# Shaping a minibinder against a Vibrio DUF3081 protein

How does a small protein get a grip on a surface where greasy and charged groups lie side by side? That was the problem posed by this DUF3081 domain-containing protein from Vibrio. The site combined a helix, on which hydrophobic side chains were interspersed with charged ones, and loops rich in aromatic rings. A binder had to cover the nonpolar patches without stranding the polar groups beside them.

The target sequence, possibly one domain of the protein, was: MRKHRLVTRDFLRIFDLVSTQGTNTEGVRELSGIRAWNDYDGYTCWLSYKDLDVTLMFHGNLEVRCEHDDTMNEFYALCESMSLVDSSAE

The starting design, an 89-residue minibinder, was: PSLFSPLRLRLLRRLAERIIDQFADEIERRLDEGGQDAAEEFVRNIHKYAKDDPEFQEVRKNPTVNALFMLILDQVLMRHIEEYRRRKQ

In silico complex, binder last:
């Protein structure tokens, strides 16, 4: 499995964007195919995209599960486009 | 985007410090009786013990702000444990 580049700050930025701008589908927020949810405590937060699952864990560690490298590359590209769009939009 | 603004981070850290100070005796008791895992479990469940705290309840309204707060709270807890252990030497 290739080493992921996602850090906790980026996770939270993506999570915030999806949580605030995403549509609610059965208790899960979704934006551009990225889903975001959290547990009641707020200790654990999840992002998913196709077969990619990213979990914000205890002590701020990220756990990444992904079956296909193509999904991971798609996710990074999508997140970059969303950050660039947000930076240049206003 | 203001998620990591210096003002927000300062306010969240101040709240975290206040909450750790508020529960310092209980945290230290649990640390003495059950080690770091027991102290962490108490703080992991802080929503049960600080449910009447209006400043904390405001934080909980936004899942992202709450997640950021819990990360800060964990950092403040670890510092408190380290300082407590030094005092006991």
């Amino acid at each position: 499995m290739r080493k992921h580049r996602l850090v906790t700050r980026d996770f939270l930025r993506i999570f915030d964007l999806v949580s605030t701008q995403g549509t609610n589908t059965e208790g899960v927020r979704e934006l551009s195919g990225i889903r975001a949810w959290n547990d009641y405590d707020g200790y654990t937060c999840w992002l998913s995209y196709k077969d990619l699952d990213v979990t914000l864990m205890f002590h701020g560690n990220l756990e990444v599960r992904c079956e296909h490298d193509d999904t991971m590359n798609e996710f990074y590209a999508l997140c970059e486009s969303m950050s660039l769009v947000d930076s240049s939009a206003e | 985007p203001s998620l990591f603004s210096p003002l927000r981070l300062r306010l969240l850290r101040r709240l975290a410090e206040r909450i750790i100070d508020q529960f310092a005796d209980e945290i230290e008791r649990r640390l003495d009786e059950g080690g770091q895992d027991a102290a962490e479990e108490f703080v992991r469940n802080i929503h049960k013990y600080a449910k009447d705290d209006p400043e904390f309840q405001e934080v909980r309204k936004n899942p992202t702000v709450n997640a950021l707060f819990m990360l800060i709270l964990d950092q403040v807890l670890m510092r408190h444990i380290e300082e407590y252990r030094r005092r006991k030497q």

Nothing was measured in a laboratory: every structure and every effect described here was a computed prediction.

At the outset, the binder's L3 and F4 lay against the target helix around L12, while its T64 hydrogen-bonded to the target's D16. The binder's second and fourth helices faced the target loops carrying D41, Y43, F58 and H59. Each round made substitutions in the working design, the best so far, and was compared with it.

## Round 1: M70F and L71D

We begin with M70F and L71D, in the binder's fourth helix, which together were predicted to impair binding severely. M70 had rested on the target's Y43, and L71 had grazed its T8, L12, H59 and G60. The variant had no reliable bound pose, so its contacts could not be read. A carboxylate in a largely nonpolar spot may have been costly, as may a rigid ring replacing flexible methionine. Neither substitution was kept.

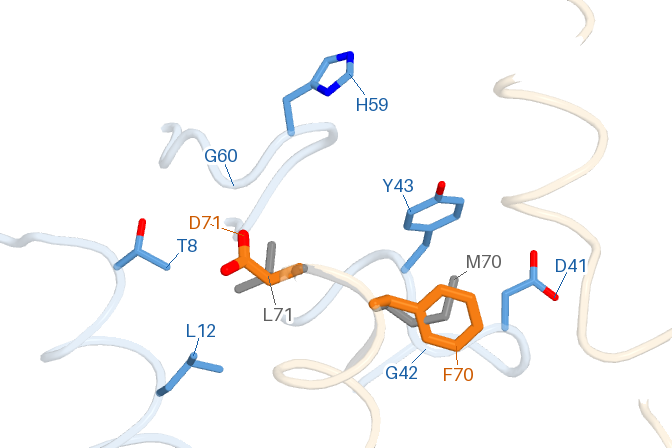
L71D and M70F laid onto the earlier design's pose near target L12, Y43, H59 and G60, with old side chains gray, new ones orange and target residues blue. Dashes in these pictures mark polar contacts in a single prediction; a bond that most other predictions lack is treated as absent in the text.

## Round 2: L3F

With L3F, in the binder's N-terminal loop, predicted affinity was lower. The leucine had packed against the target's L12, whereas the phenylalanine lay against D16. Although the binder's P63 gained contact with the target's F15, exchanging a hydrophobic partner for a carboxylate was probably a poor trade. Leucine stayed.

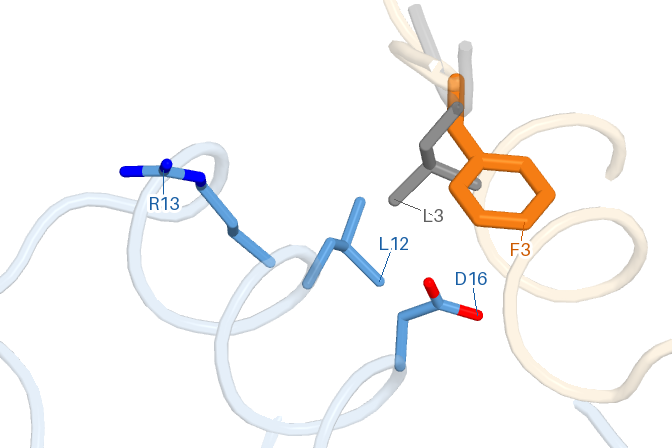
L3F beside target L12, R13 and D16.

## Round 3: R44K

R44K, in the second helix, was predicted to improve binding. Arginine and lysine both lay against the target's Y43 and F58, so the contacts did not explain the gain. Both offer an aliphatic stem and a positive tip, a good match for aromatic rings, and perhaps lysine's smaller tip fitted more easily. The working design now carried K44.

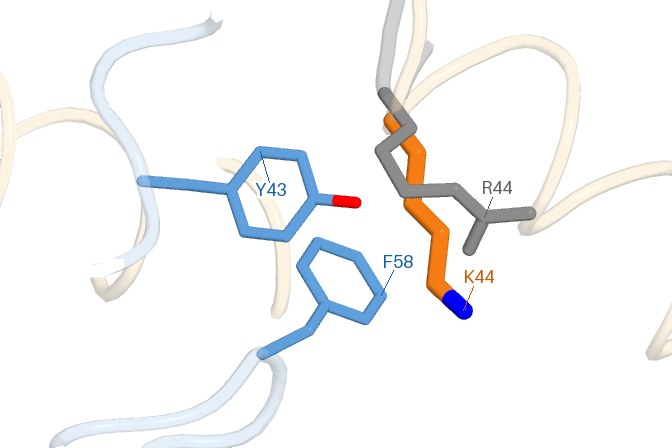
R44K with target Y43 and F58.

## Round 4: F4E and E40M

Predicted affinity fell sharply with F4E, in the N-terminal loop, and E40M, in the second helix. The binder's F4 had covered the target's R9, L12 and R13, but glutamate reached only R9. Methionine at 40 still touched the target's H59, yet lost the hydrogen bond to it and the packing on F58. Either loss could have mattered, and the pair was discarded.

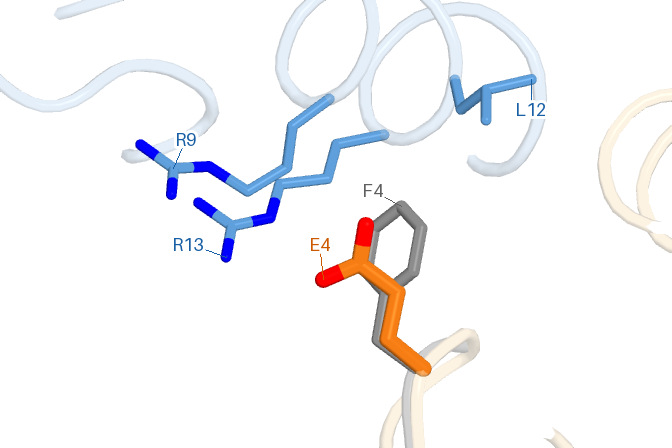
F4E near target R9, L12 and R13.

## Round 5: R60Q and A67Y

The pairing of R60Q in the third helix with A67Y in the fourth was predicted to impair binding greatly. The binder's R60 had hydrogen-bonded to the backbone of the target's Y40; glutamine found no lasting partner. Where alanine had barely reached the target, tyrosine pressed on L12, Y43, C45, L56 and M57 and hydrogen-bonded to the backbone of M57 and G60.

Those new contacts came with losses. The binder's E40 gave up both F58 and its hydrogen bond to H59, and K44 left Y43. The bulky ring may have wedged the partners out of register, although the loss of R60 could also have been responsible. Both substitutions were dropped.

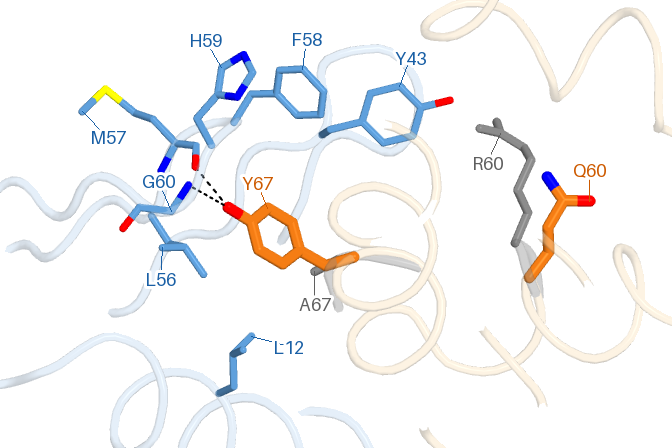
A67Y and R60Q with target L12, Y43 and the stretch from L56 to G60.

## Round 6: P63V and L71V

Two valines in the fourth helix, P63V and L71V, gave a much lower predicted affinity. Valine at 63 kept proline's contacts with the target's F15 and N38, while valine at 71 only brushed G60. Elsewhere, the binder's R60 and N66 lost their hydrogen bonds to the backbone of the target's Y40 and G42. Valine branches close to the backbone and suits helices less well than leucine, so a shifted helix was one possible cause. The working design was unchanged.

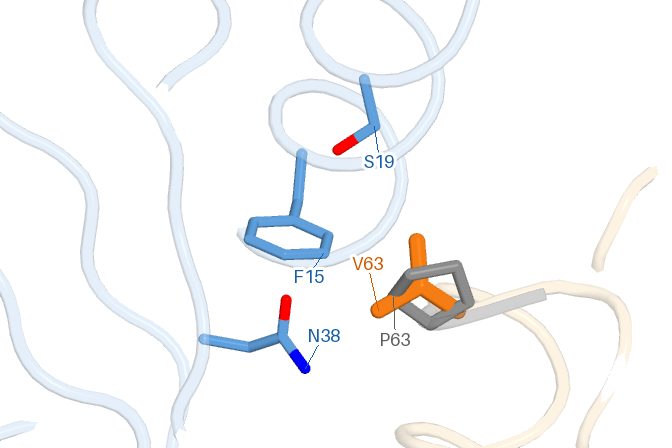
P63V beside target F15, S19 and N38.

## Round 7: L71F

On its own, L71F was predicted to impair binding strongly. Phenylalanine packed on the target's T8 and G60, which leucine had only grazed, and new contacts appeared at the binder's N66 and M70. However, the binder's T64 lost its hydrogen bond to the target's D16, and K44 lost Y43. Taken with the aspartate and valine variants, this suggested a space suited to leucine's particular size and shape. L71 remained.

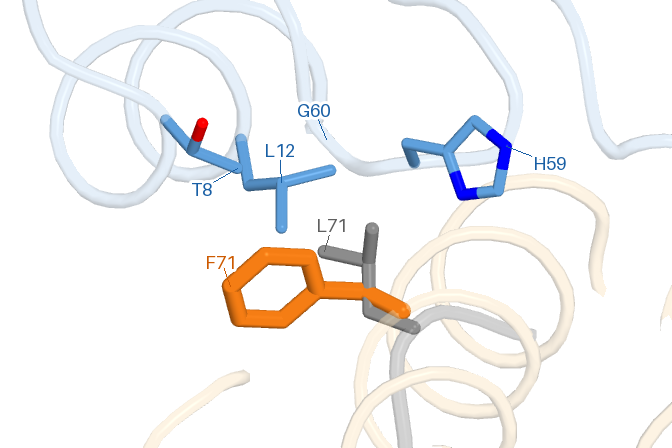
L71F among target T8, L12, H59 and G60.

## Round 8: M70N

M70N, next door in the fourth helix, lowered predicted affinity. Asparagine still touched the target's Y43, but the binder's N66 no longer hydrogen-bonded to the backbone of G42. A short polar amide probably covered the tyrosine ring less well than methionine's long, pliable side chain, which was retained.

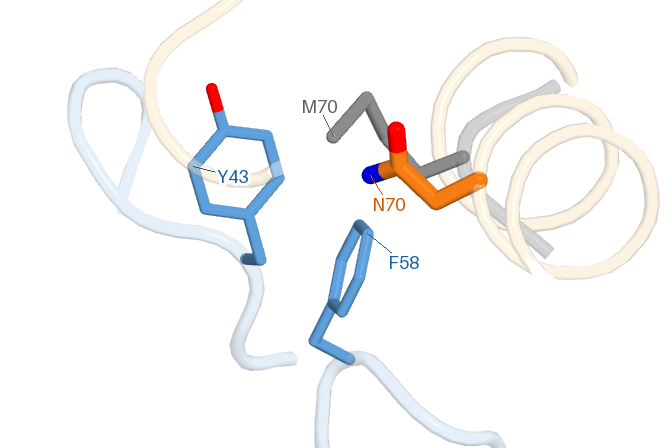
M70N with target Y43 and F58.

## Round 9: R79K

Farther along the fourth helix, R79K left predicted affinity essentially unchanged. Neither side chain held a steady contact with the target, and the positive charge was preserved, so there was little for the interface to register. The substitution was not adopted.

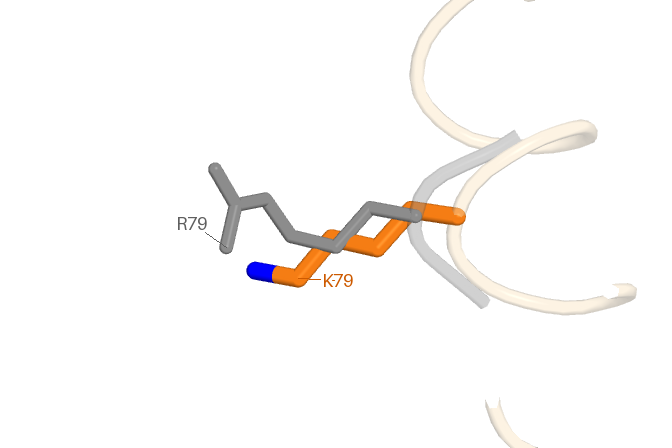
R79K, with no target residue close enough to be drawn.

## Round 10: L68F

For L68F, also in the fourth helix, predicted affinity was far lower. Leucine had only skimmed the target's L12, and phenylalanine packed against it. The contacts offered no clear reason for so large a drop, though the ring may have crowded the interface or the binder's own core. The working design kept L68.

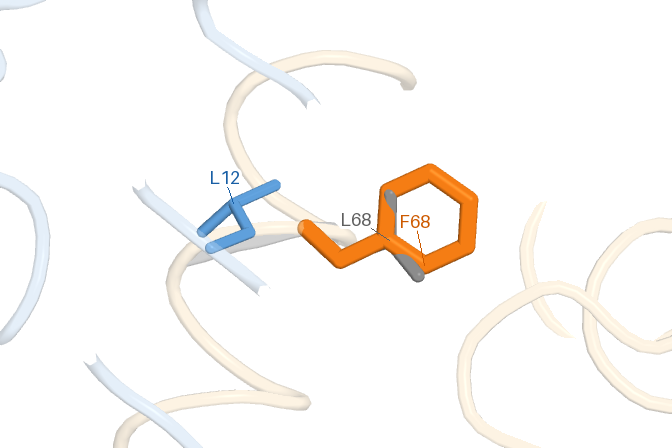
L68F next to target L12.

## Round 11: F4R

Back in the N-terminal loop, F4R was predicted to impair binding heavily. Arginine still touched the target's R9, but brought a like charge close to it and abandoned L12 and R13. Repulsion may have contributed, yet the oppositely charged glutamate had lost the same two partners in round 4. The common thread appeared to be the missing ring, which could cover both a leucine and the stems of two arginines. F4 stayed.

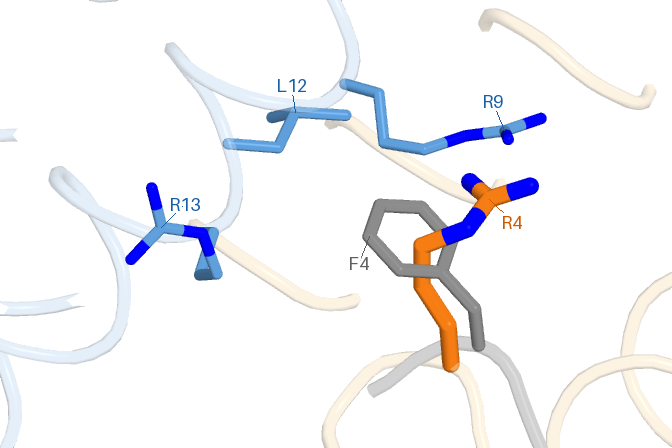
F4R near target R9, L12 and R13.

## Round 12: F4A and D74S

Combining F4A with D74S, in the fourth helix, gave a lower predicted affinity. Alanine at 4 made no steady contact with the target. Serine at 74 kept aspartate's packing on the target's F58 but lost H59, hydrogen bond included. The result fitted the earlier losses at position 4, although it could not separate the two substitutions. The pair was set aside.

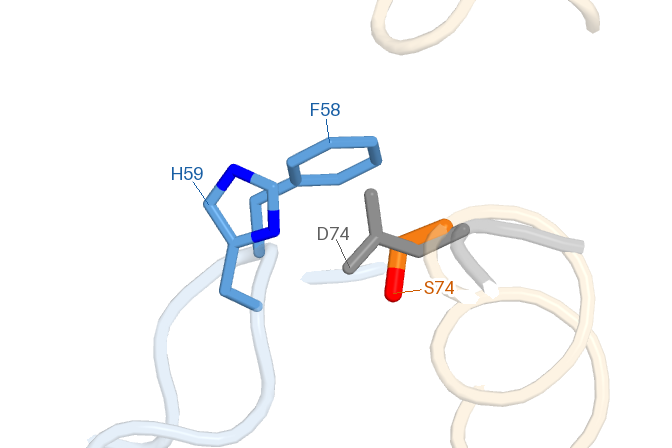
D74S beside target F58 and H59.

## Round 13: H47R and D74S

When H47R, in the second helix, accompanied D74S, predicted affinity was higher. Histidine had simply packed on the target's D41; arginine formed a salt bridge with it and lay against Y40. Serine at 74 again touched only F58, while the binder's M78 now packed on the target's H59. The hydrogen bond from the binder's N66 to the backbone of G42 was lost.

A long, positive side chain suited an acidic residue flanked by a ring, making the salt bridge an attractive explanation. Still, neither substitution was tested alone, so the gain belonged to the pair. Both joined K44 in the working design.

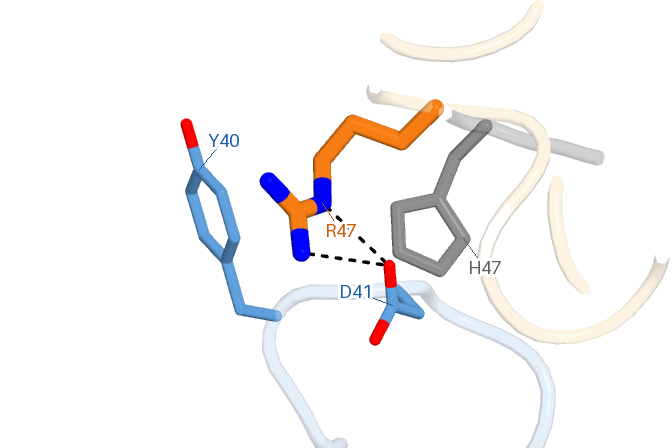
H47R with target Y40 and D41.

## Round 14: E40D and N45G

E40D and N45G, both in the second helix, made no appreciable difference to predicted affinity. Aspartate preserved glutamate's packing on the target's F58 and H59 and its hydrogen bond to H59. Position 45 only grazed the target's D41, before and after, and the binder's S74 gained contact with H59. The interface looked largely intact, and the pair was not carried forward.

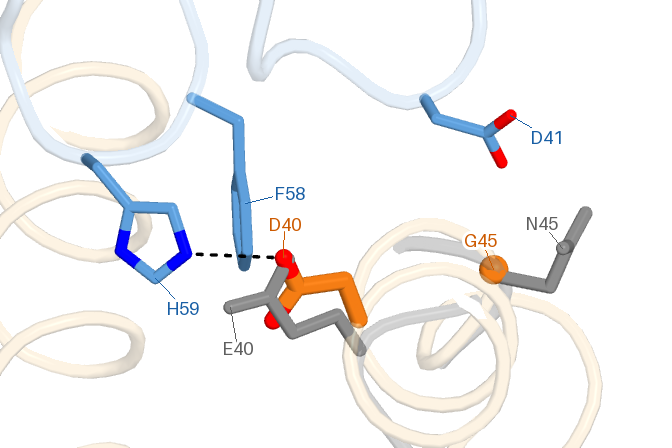
E40D and N45G near target D41, F58 and H59.

## Round 15: D37E

Predicted affinity held about level with D37E, earlier in the second helix. Neither acid made a lasting contact with the target, so one extra methylene presumably had little to affect. D37 stayed.

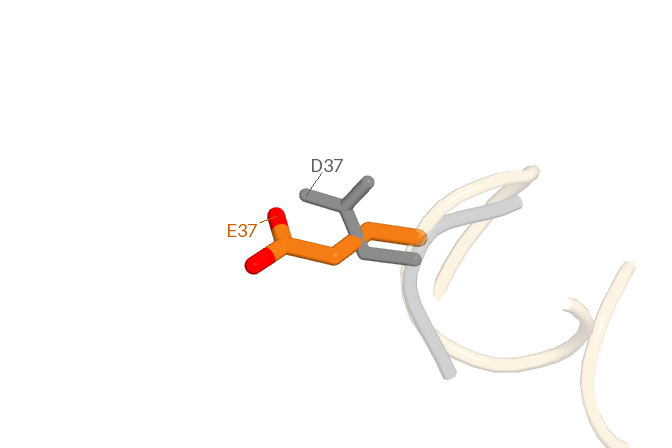
D37E, with no target residue near enough to be shown.

## Round 16: E40D

E40D alone was predicted to impair binding. Aspartate kept the hydrogen bond to the target's H59 and the contact with F58, but no longer packed on H59. The binder's M78 also left that histidine, while L71 gained F58. In round 14, the same aspartate had kept its packing, so N45G may have helped the helix accommodate the shorter side chain. With N45 present, glutamate's reach seemed preferable, and E40 was kept.

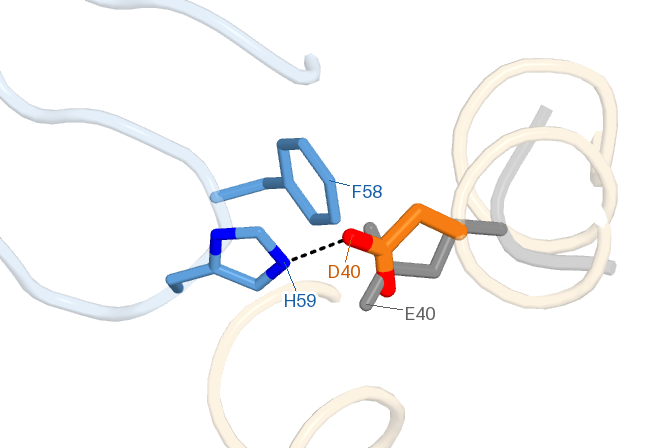
E40D with target F58 and H59.

## Round 17: R47F and P63Y

Placing rings in the second and fourth helices, through R47F and P63Y, lowered predicted affinity. Phenylalanine at 47 packed on the target's Y40 and D41 but could not form the salt bridge. Tyrosine at 63 packed on the target's N38, where proline had lightly touched F15, S19 and N38. The binder's V43 also lost the target's F58. The missing charge pair was a plausible cause, though the tyrosine may have shared the blame. Neither was kept.

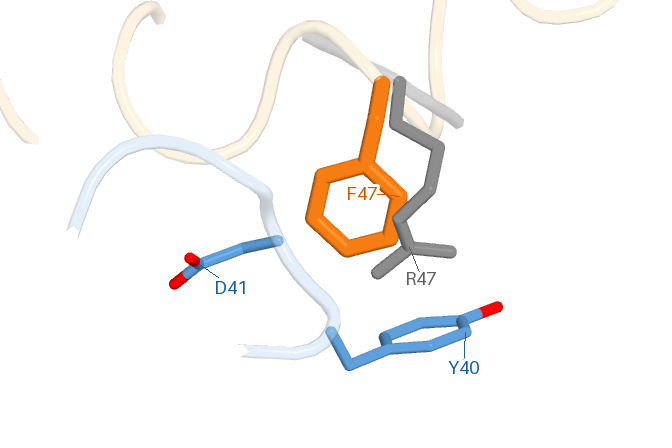
R47F beside target Y40 and D41.

## The resulting design

The best design overall came from round 13 and carried R44K, H47R and D74S. Its predicted affinity was much higher than that of the start, and its interface was modelled with confidence.

Its sequence was: PSLFSPLRLRLLRRLAERIIDQFADEIERRLDEGGQDAAEEFVKNIRKYAKDDPEFQEVRKNPTVNALFMLILSQVLMRHIEEYRRRKQ

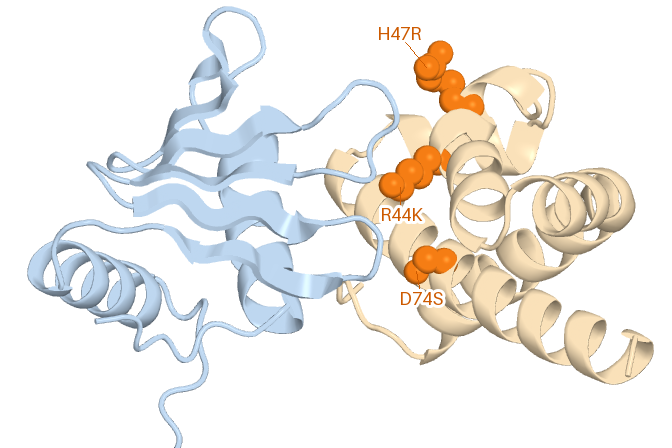
The whole final complex, with the target pale blue, the binder pale orange and the side chains that differ from the start as orange spheres.

## What this target wants

Against the target helix, the predictions favored leucine at binder position 3 and phenylalanine at 4, covering L12 and the neighboring arginines. The binder's T64, never varied, packed on the target's L12 and F15 and hydrogen-bonded to D16.

Against the target loops, they favored lysine at 44 on Y43 and F58, methionine at 70 on Y43, and glutamate at 40 reaching H59. Arginine at 47, paired with the target's D41, was favored in combination with serine at 74. The binder's R60 held the backbone of the target's Y40, and its V43 and M78 added nonpolar cover on F58 and H59.

The predictions argued against removing the ring at 4, shortening 70 to a polar amide, or adding aromatic bulk at 3, 68, 71 and possibly 67. Conservative swaps away from the interface, at 37 and 79, changed little. Above all, they favored side chains that fitted the available space, because variants that gained contacts through bulk repeatedly had lower predicted affinity.